# Mutations in a minibinder against a Cytophagales ABM domain-containing protein

The binder covers a surface made of helices, strands and loops on its target, an ABM domain-containing protein from Cytophagales. Nonpolar side chains there lie among charged groups and exposed backbone. The binder itself is a helical minibinder of 89 residues. All structures are predicted, and every binding outcome is computed from them rather than measured.

Target sequence: MFNYLGNFSTKKYNTINEYNQIKKYILLTIRTNPKSTLTMISRQWKCILKEDAQDQYINFLNHVVFKNARALPGFVHADILKRRTPDGLEFLVITLWESLESIEAFAGKDISKAMVPEEAQRMMVSFDKTVEHFEVL

Starting binder sequence: NPLSEEEKDFLVDEILEKYREYREAIQKGASAREIVAIRRELQEMLVFLVERNGGDKESVKEKLKTKFEKVSPDNSPNEEYILRMVDRL

Computed backbone of the complex, before any changes:
């Protein structure tokens, strides 16, 4: 609800036409000179879940894991993907981060080691002991 | 062609509003497509400001910090993170 400097913007530009002309000029100039992007990191981890644990695990991820991740300034997004395999119900948990450094605030210094609490382990048949990290292009 | 001080002030205001939009989209769990689109626009604006300020990231960070202090007296960890985005450009 709060508008950053709404009064400042209105004060500097007295008409919406003036505002739109400046905005158009800046955006057009930006578009003609693309530069390297701030590379995000995709953090990916898999487990095989017990057949009856799907709703419980989704709830745990959303209300504990992702809630804690959203409190960190480097967090961007989370996805939960699933598929059936011959070994059971596979979950792929993907979180998107601004940098490897921002992941350390979530996962600690050894970001590649999976830290799976006993509560979550009880929902699983098996789980990856490592976590993979990829640069987003 | 360098930006005037007025154009810089305009762009800083727009960047801060875009950053607020970005953080709100994350906090409310918007789709990845929406969040990434906002982030891409924010990044383009930051790159443009740094380039038109002679590549001077420290001057850009100071302008952003000064604007945050005027608008948000409670100093938020989110303010600090946009400065880190500038550093990583």

Each variant is made from the best design so far and compared with it. Residues belong to the binder unless marked as the target's.

## 1. Q27→S

With Q27→S, the binder is predicted to hold the target more loosely. In helix 1, Q27 hydrogen-bonds to the backbone of target R70. Serine may be too short to reach it, but the variant cannot be placed reliably on the target, so the cause remains open. The starting design stays.

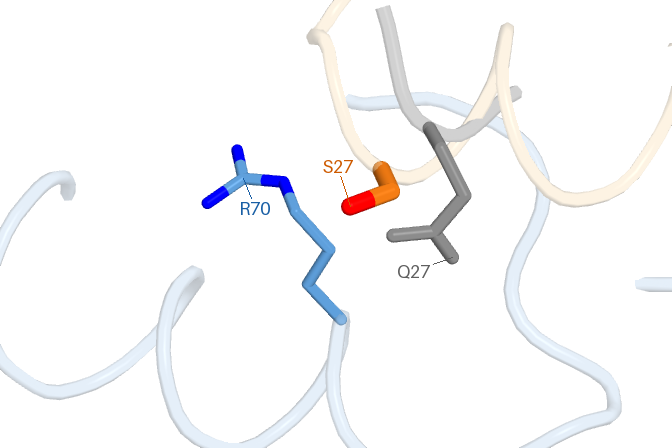
Q27→S beside target R70, with the old side chain gray, the new one orange and target residues blue. Only one of the repeated predictions is pictured each time, with dashes for its possible hydrogen bonds; the text goes by what most predictions agree on, which may be fewer bonds.

## 2. E6→Q and I26→S

With E6→Q and I26→S applied, predicted binding is greatly reduced. Both sit in helix 1, where E6 has no stable target contact and I26 rests against target F75 and V76. No dependable complex emerges. A small polar serine probably suits that nonpolar patch poorly, although the mutations are not tested separately. Neither is kept.

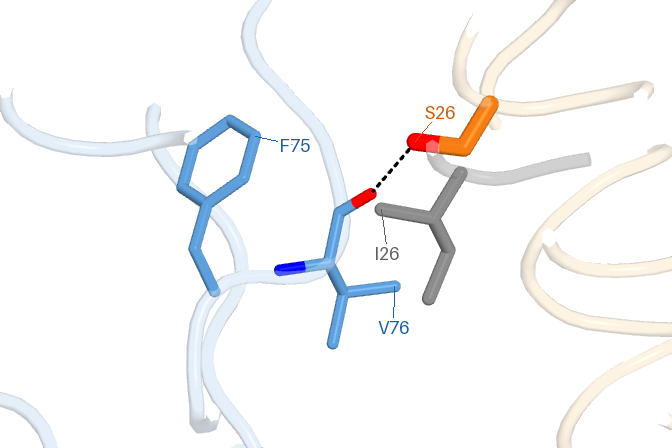
I26→S with target F75 and V76.

## 3. R39→Y and F48→V

The computed affinity with R39→Y and F48→V falls far below that of the starting design. In helix 2, R39 touches target L38 and M40, hydrogen-bonds to the backbone of target L38 and forms a salt bridge with target E98. F48 lies against target I26. The variant's binding position is uncertain, and either tyrosine's rigid ring or valine's shorter reach could be responsible. Both are dropped.

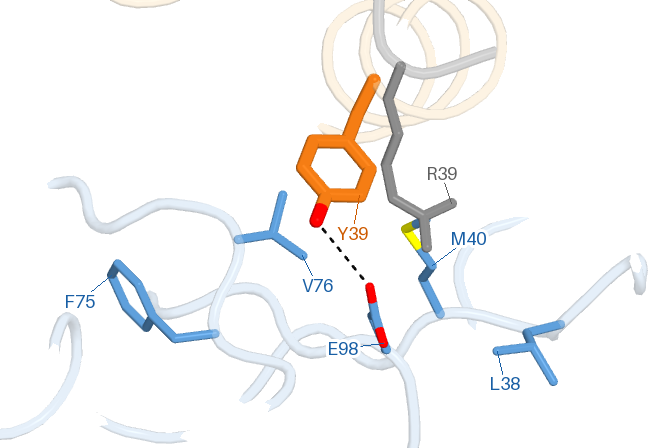
R39→Y among target L38, M40, F75, V76 and E98.

## 4. A32→K

After A32→K, the binder shows a large predicted gain in affinity. In helix 2, A32 contacts target H77. Lysine keeps that contact and adds a salt bridge to target D79. Its long, positively charged side chain reaches an acidic strand residue that alanine cannot, which probably explains the gain. This variant becomes the best design so far.

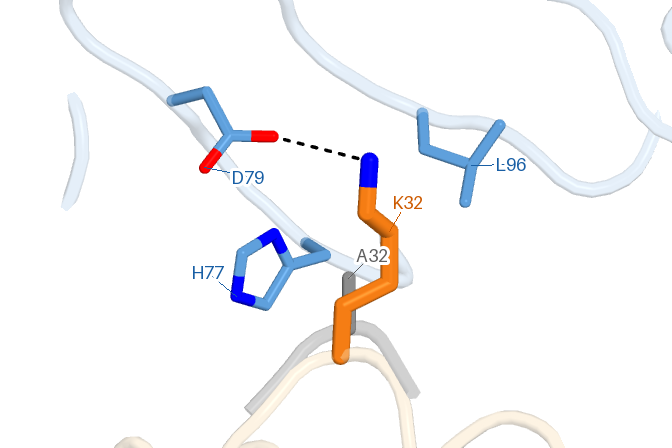
A32→K with target H77, D79 and L96.

## 5. K32→R, N78→V and L89→N

The variant carrying K32→R, N78→V and L89→N is modelled to bind much more loosely. R32 lies against target H77 and L96 but, despite its charge, lacks the salt bridge to target D79. In helix 4, V78 gives up a marginal contact with target P73, while terminal residue 89 still touches target L38. The missing bridge is a plausible cause, though not an isolated one. None of these mutations is kept.

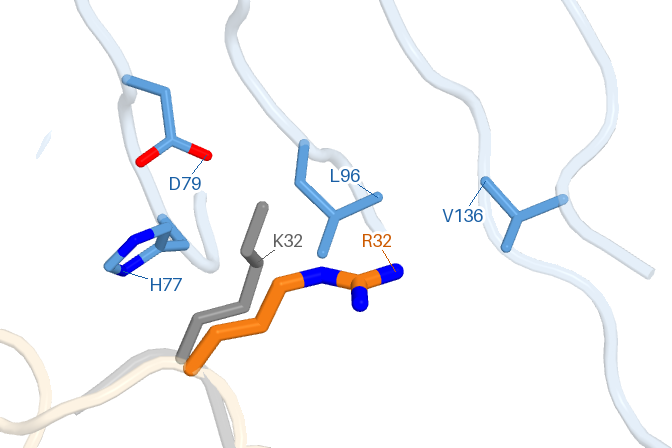
K32→R near target H77, D79 and L96.

## 6. E6→N, I26→L and E41→Y

With E6→N, I26→L and E41→Y in place, binding is expected to weaken sharply. Beforehand, E6 touches target S9, I26 meets target F75 and V76, and E41 in helix 2 has no consistent partner. Leucine branches differently from isoleucine and may fit less well, but there is no reliable complex in which to check this. The variant is discarded.

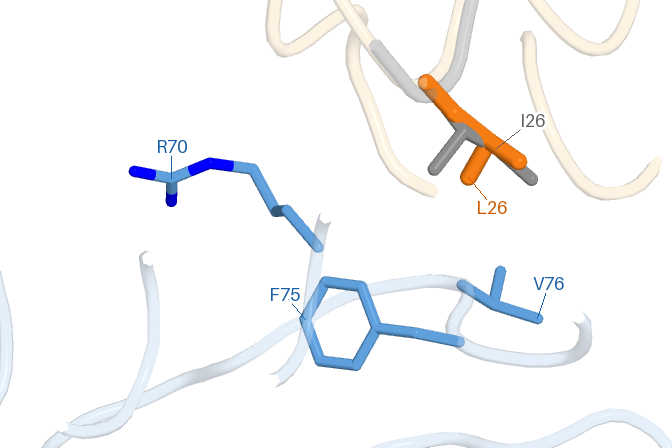
I26→L beside target R70, F75 and V76.

## 7. I26→V, R39→L and Y81→H

The predicted affinity conferred by I26→V, R39→L and Y81→H exceeds that of the best design so far. V26 keeps its contact with target F75 but not target V76. L39 remains on target L38 and M40, a suitable nonpolar setting, without arginine's polar bonds. In helix 4, H81 touches target P73 and E98 as tyrosine does, and adds hydrogen bonds to target E98 and the backbone of target G74.

The binder also shifts, bringing I35 onto target V76 and drawing R23 away from target P73. The new hydrogen bonds may offset those lost, but no single mutation can be credited. All three are carried forward.

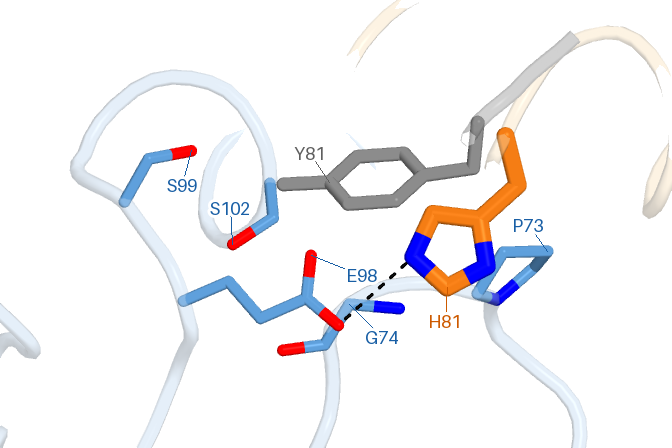
Y81→H with target P73, G74 and E98.

## 8. S31→N

After S31→N, computed affinity is about unchanged. Either side chain at this loop position only grazes target H77, suggesting that it contributes little. V26 regains contact with target V76 without evident benefit, and S31 stays.

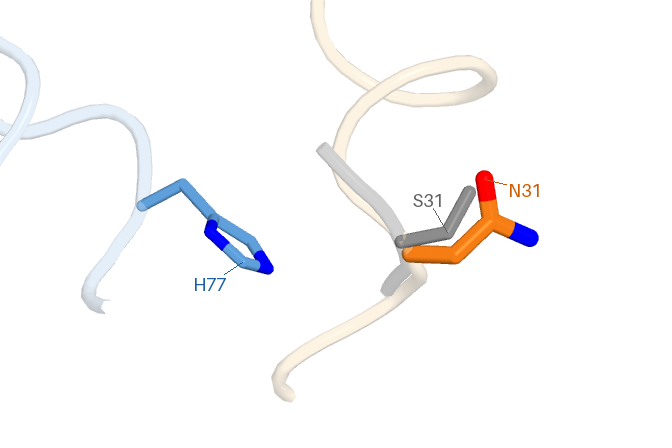
S31→N next to target H77.

## 9. I35→P

I35→P gives a binder predicted to attach more loosely. Isoleucine in helix 2 sits against target V76, whereas proline only skims target V76 and H77. Nearby, K32 loses its salt bridge to target D79 and its contact with target L96. Proline lacks a backbone amide hydrogen and may distort the helix that positions the lysine. I35 is retained.

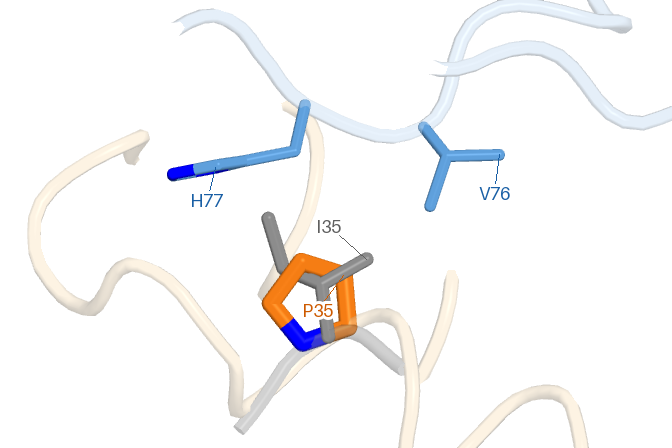
I35→P with target V76 and H77.

## 10. F10→Y, E44→R and M85→Y

With F10→Y, E44→R and M85→Y applied, modelled binding is strongly reduced. In helix 1, Y10 keeps phenylalanine's contacts with target Y19, K23 and I26 and adds target I22. In helix 4, Y85 gains packing against target L38 and E98. However, E44 in helix 2 fits against the target's P34–S36 loop and hydrogen-bonds to its backbone, whereas R44 contacts target I30 instead. Losing that anchor may outweigh the added packing, though the effects are not separated. None is adopted.

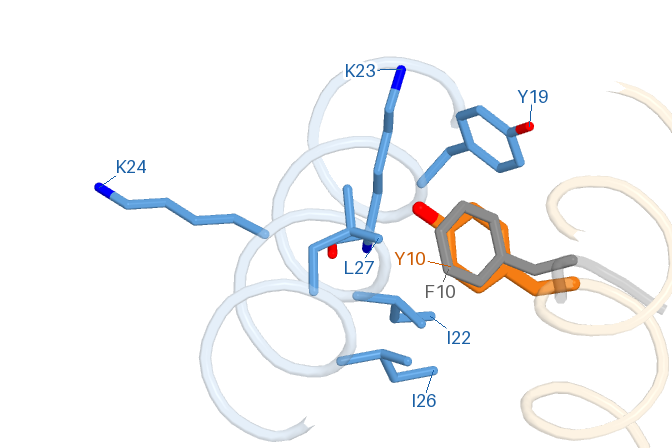
F10→Y among target Y19, I22, K23 and I26.

## 11. R23→K and V26→Y

The affinity predicted for R23→K with V26→Y trails that of the best design so far by a wide margin. R23 in helix 1 only brushes target residues 70–75, whereas K23 pairs with target D79. Residue 26 leaves target F75 for a patch that includes target L81, E90 and L92. The binder moves, breaking the contacts of Y22 with target E98 and K32 with target H77. Tyrosine may be too bulky for the original site. Both mutations are dropped.

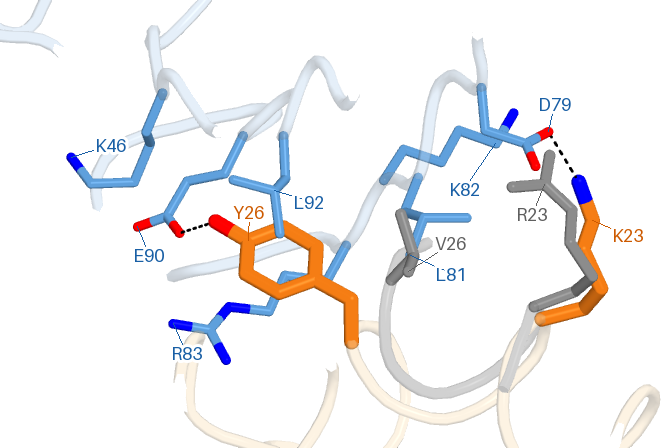
V26→Y and R23→K near target D79, L81, E90 and L92, with the old binder laid onto the new pose.

## 12. F10→V and Q43→N

After F10→V and Q43→N, the binder is expected to gain affinity. V10 still touches target Y19 and K23 and exchanges target I26 for target I22. In helix 2, N43 keeps glutamine's contact with target L38. E14 now meets target Y19 and forms a salt bridge with target K23. The smaller valine may let helix 1 settle closer, although N43 could also contribute. Both mutations join the best design so far.

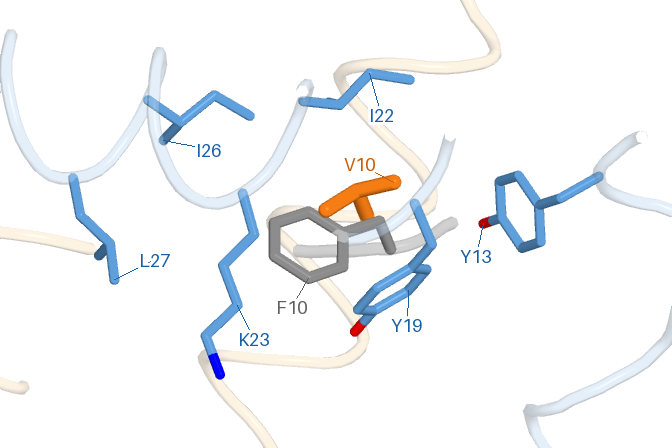
F10→V with target Y19, I22, K23 and I26.

## 13. V10→A, L16→N and E44→M

The combination of V10→A, L16→N and E44→M is predicted to bind far more loosely. A10 keeps target Y19 and I22 but loses target K23, and E14 leaves target Y19. M44 trades glutamate's hydrogen bonds to the target loop for contact with target I30, echoing R44. Residue 16 in helix 1 has no stable target contact in either form, so any effect is probably indirect. All three could contribute, and none is kept.

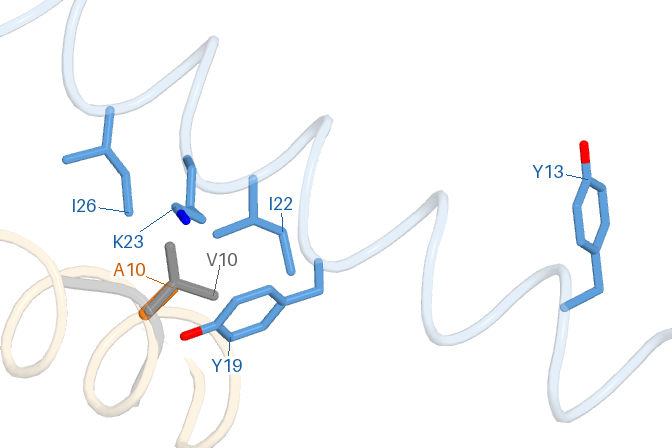
V10→A beside target Y19, I22 and K23.

## 14. E17→V

With E17→V applied, predicted binding is roughly maintained. Neither residue at this helix 1 position engages the target consistently, which may be why removing the charge matters little. E17 stays.

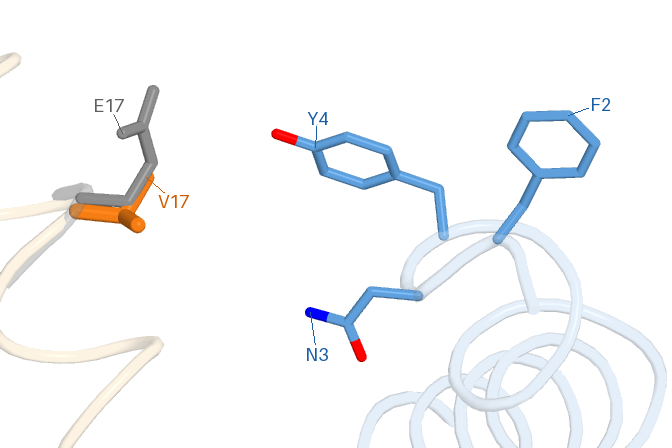
E17→V with target F2, N3 and Y4.

## 15. R52→E

The computed affinity with R52→E about equals that of the best design so far. In helix 2, R52 makes only a glancing contact with target T29, and glutamate has no steady partner. Packing changes a little elsewhere, but this peripheral position appears to tolerate either charge. R52 remains.

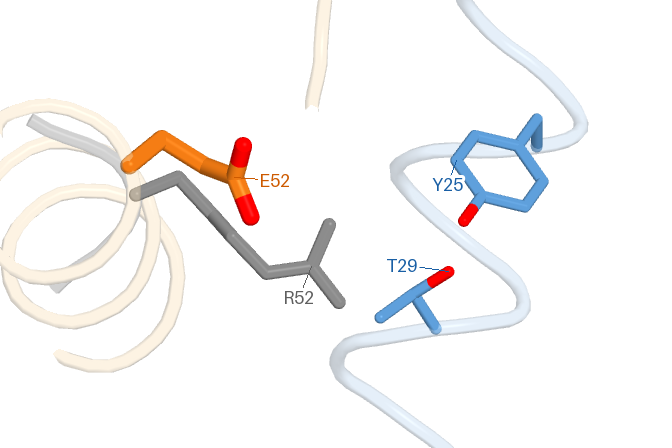
R52→E near target Y25 and T29.

## 16. Q27→A and S72→R

After Q27→A and S72→R, modelled affinity stays about level. A27 loses the hydrogen bond to the backbone of target R70, and loop residue 72 has no lasting target contact before or after. E44 loses its bonds to the target loop while N43 gains bonds to target T37, possibly in compensation. Neither mutation is carried forward.

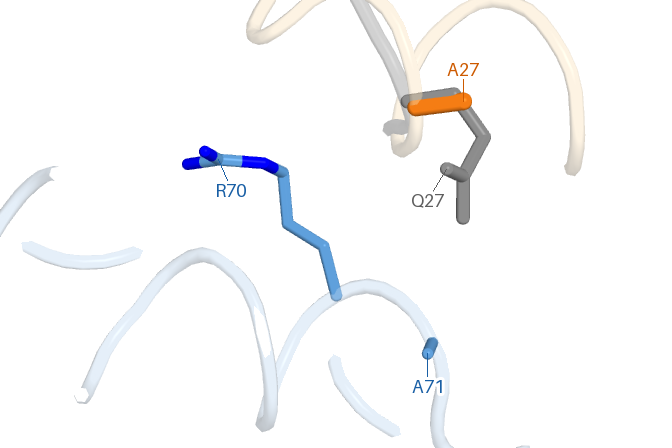
Q27→A beside target R70 and A71.

## The final design and what the target wants

Variant 12 is the best overall, with a confidently modelled interface and predicted binding far stronger than at the start. It carries F10→V, I26→V, A32→K, R39→L, Q43→N and Y81→H.

Final binder sequence: NPLSEEEKDVLVDEILEKYREYREAVQKGASKREIVAILRELNEMLVFLVERNGGDKESVKEKLKTKFEKVSPDNSPNEEHILRMVDRL

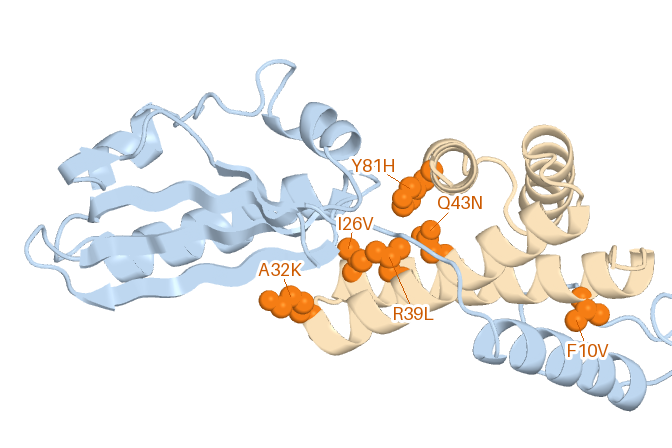
The whole final complex, with the target pale blue, the binder pale orange and side chains that differ from the start as orange spheres.

The predictions most clearly favor lysine at position 32, paired with target D79, and isoleucine over proline at 35, against target V76. Evidence from combined mutations favors moderately sized nonpolar side chains: valine at 10 against target Y19 and I22, valine at 26 near target F75, and leucine at 39 on target L38 and M40. F48 covers target I26, T29 and I30.

Around this packing, the favored design has polar partners for the target's loops. H81 bonds to target G74 and E98, Y22 and R88 also engage target E98, and E44 accepts hydrogen bonds from the backbone of target K35 and S36. Positions 17, 31 and 52 tolerate the mutations tried.

The predictions disfavor proline at 35 and, in the starting design, serine at 27. With less certainty, because each comes with other mutations, they also argue against serine, leucine or tyrosine at 26, arginine at 32, tyrosine at 39, valine at 48, and arginine or methionine at 44.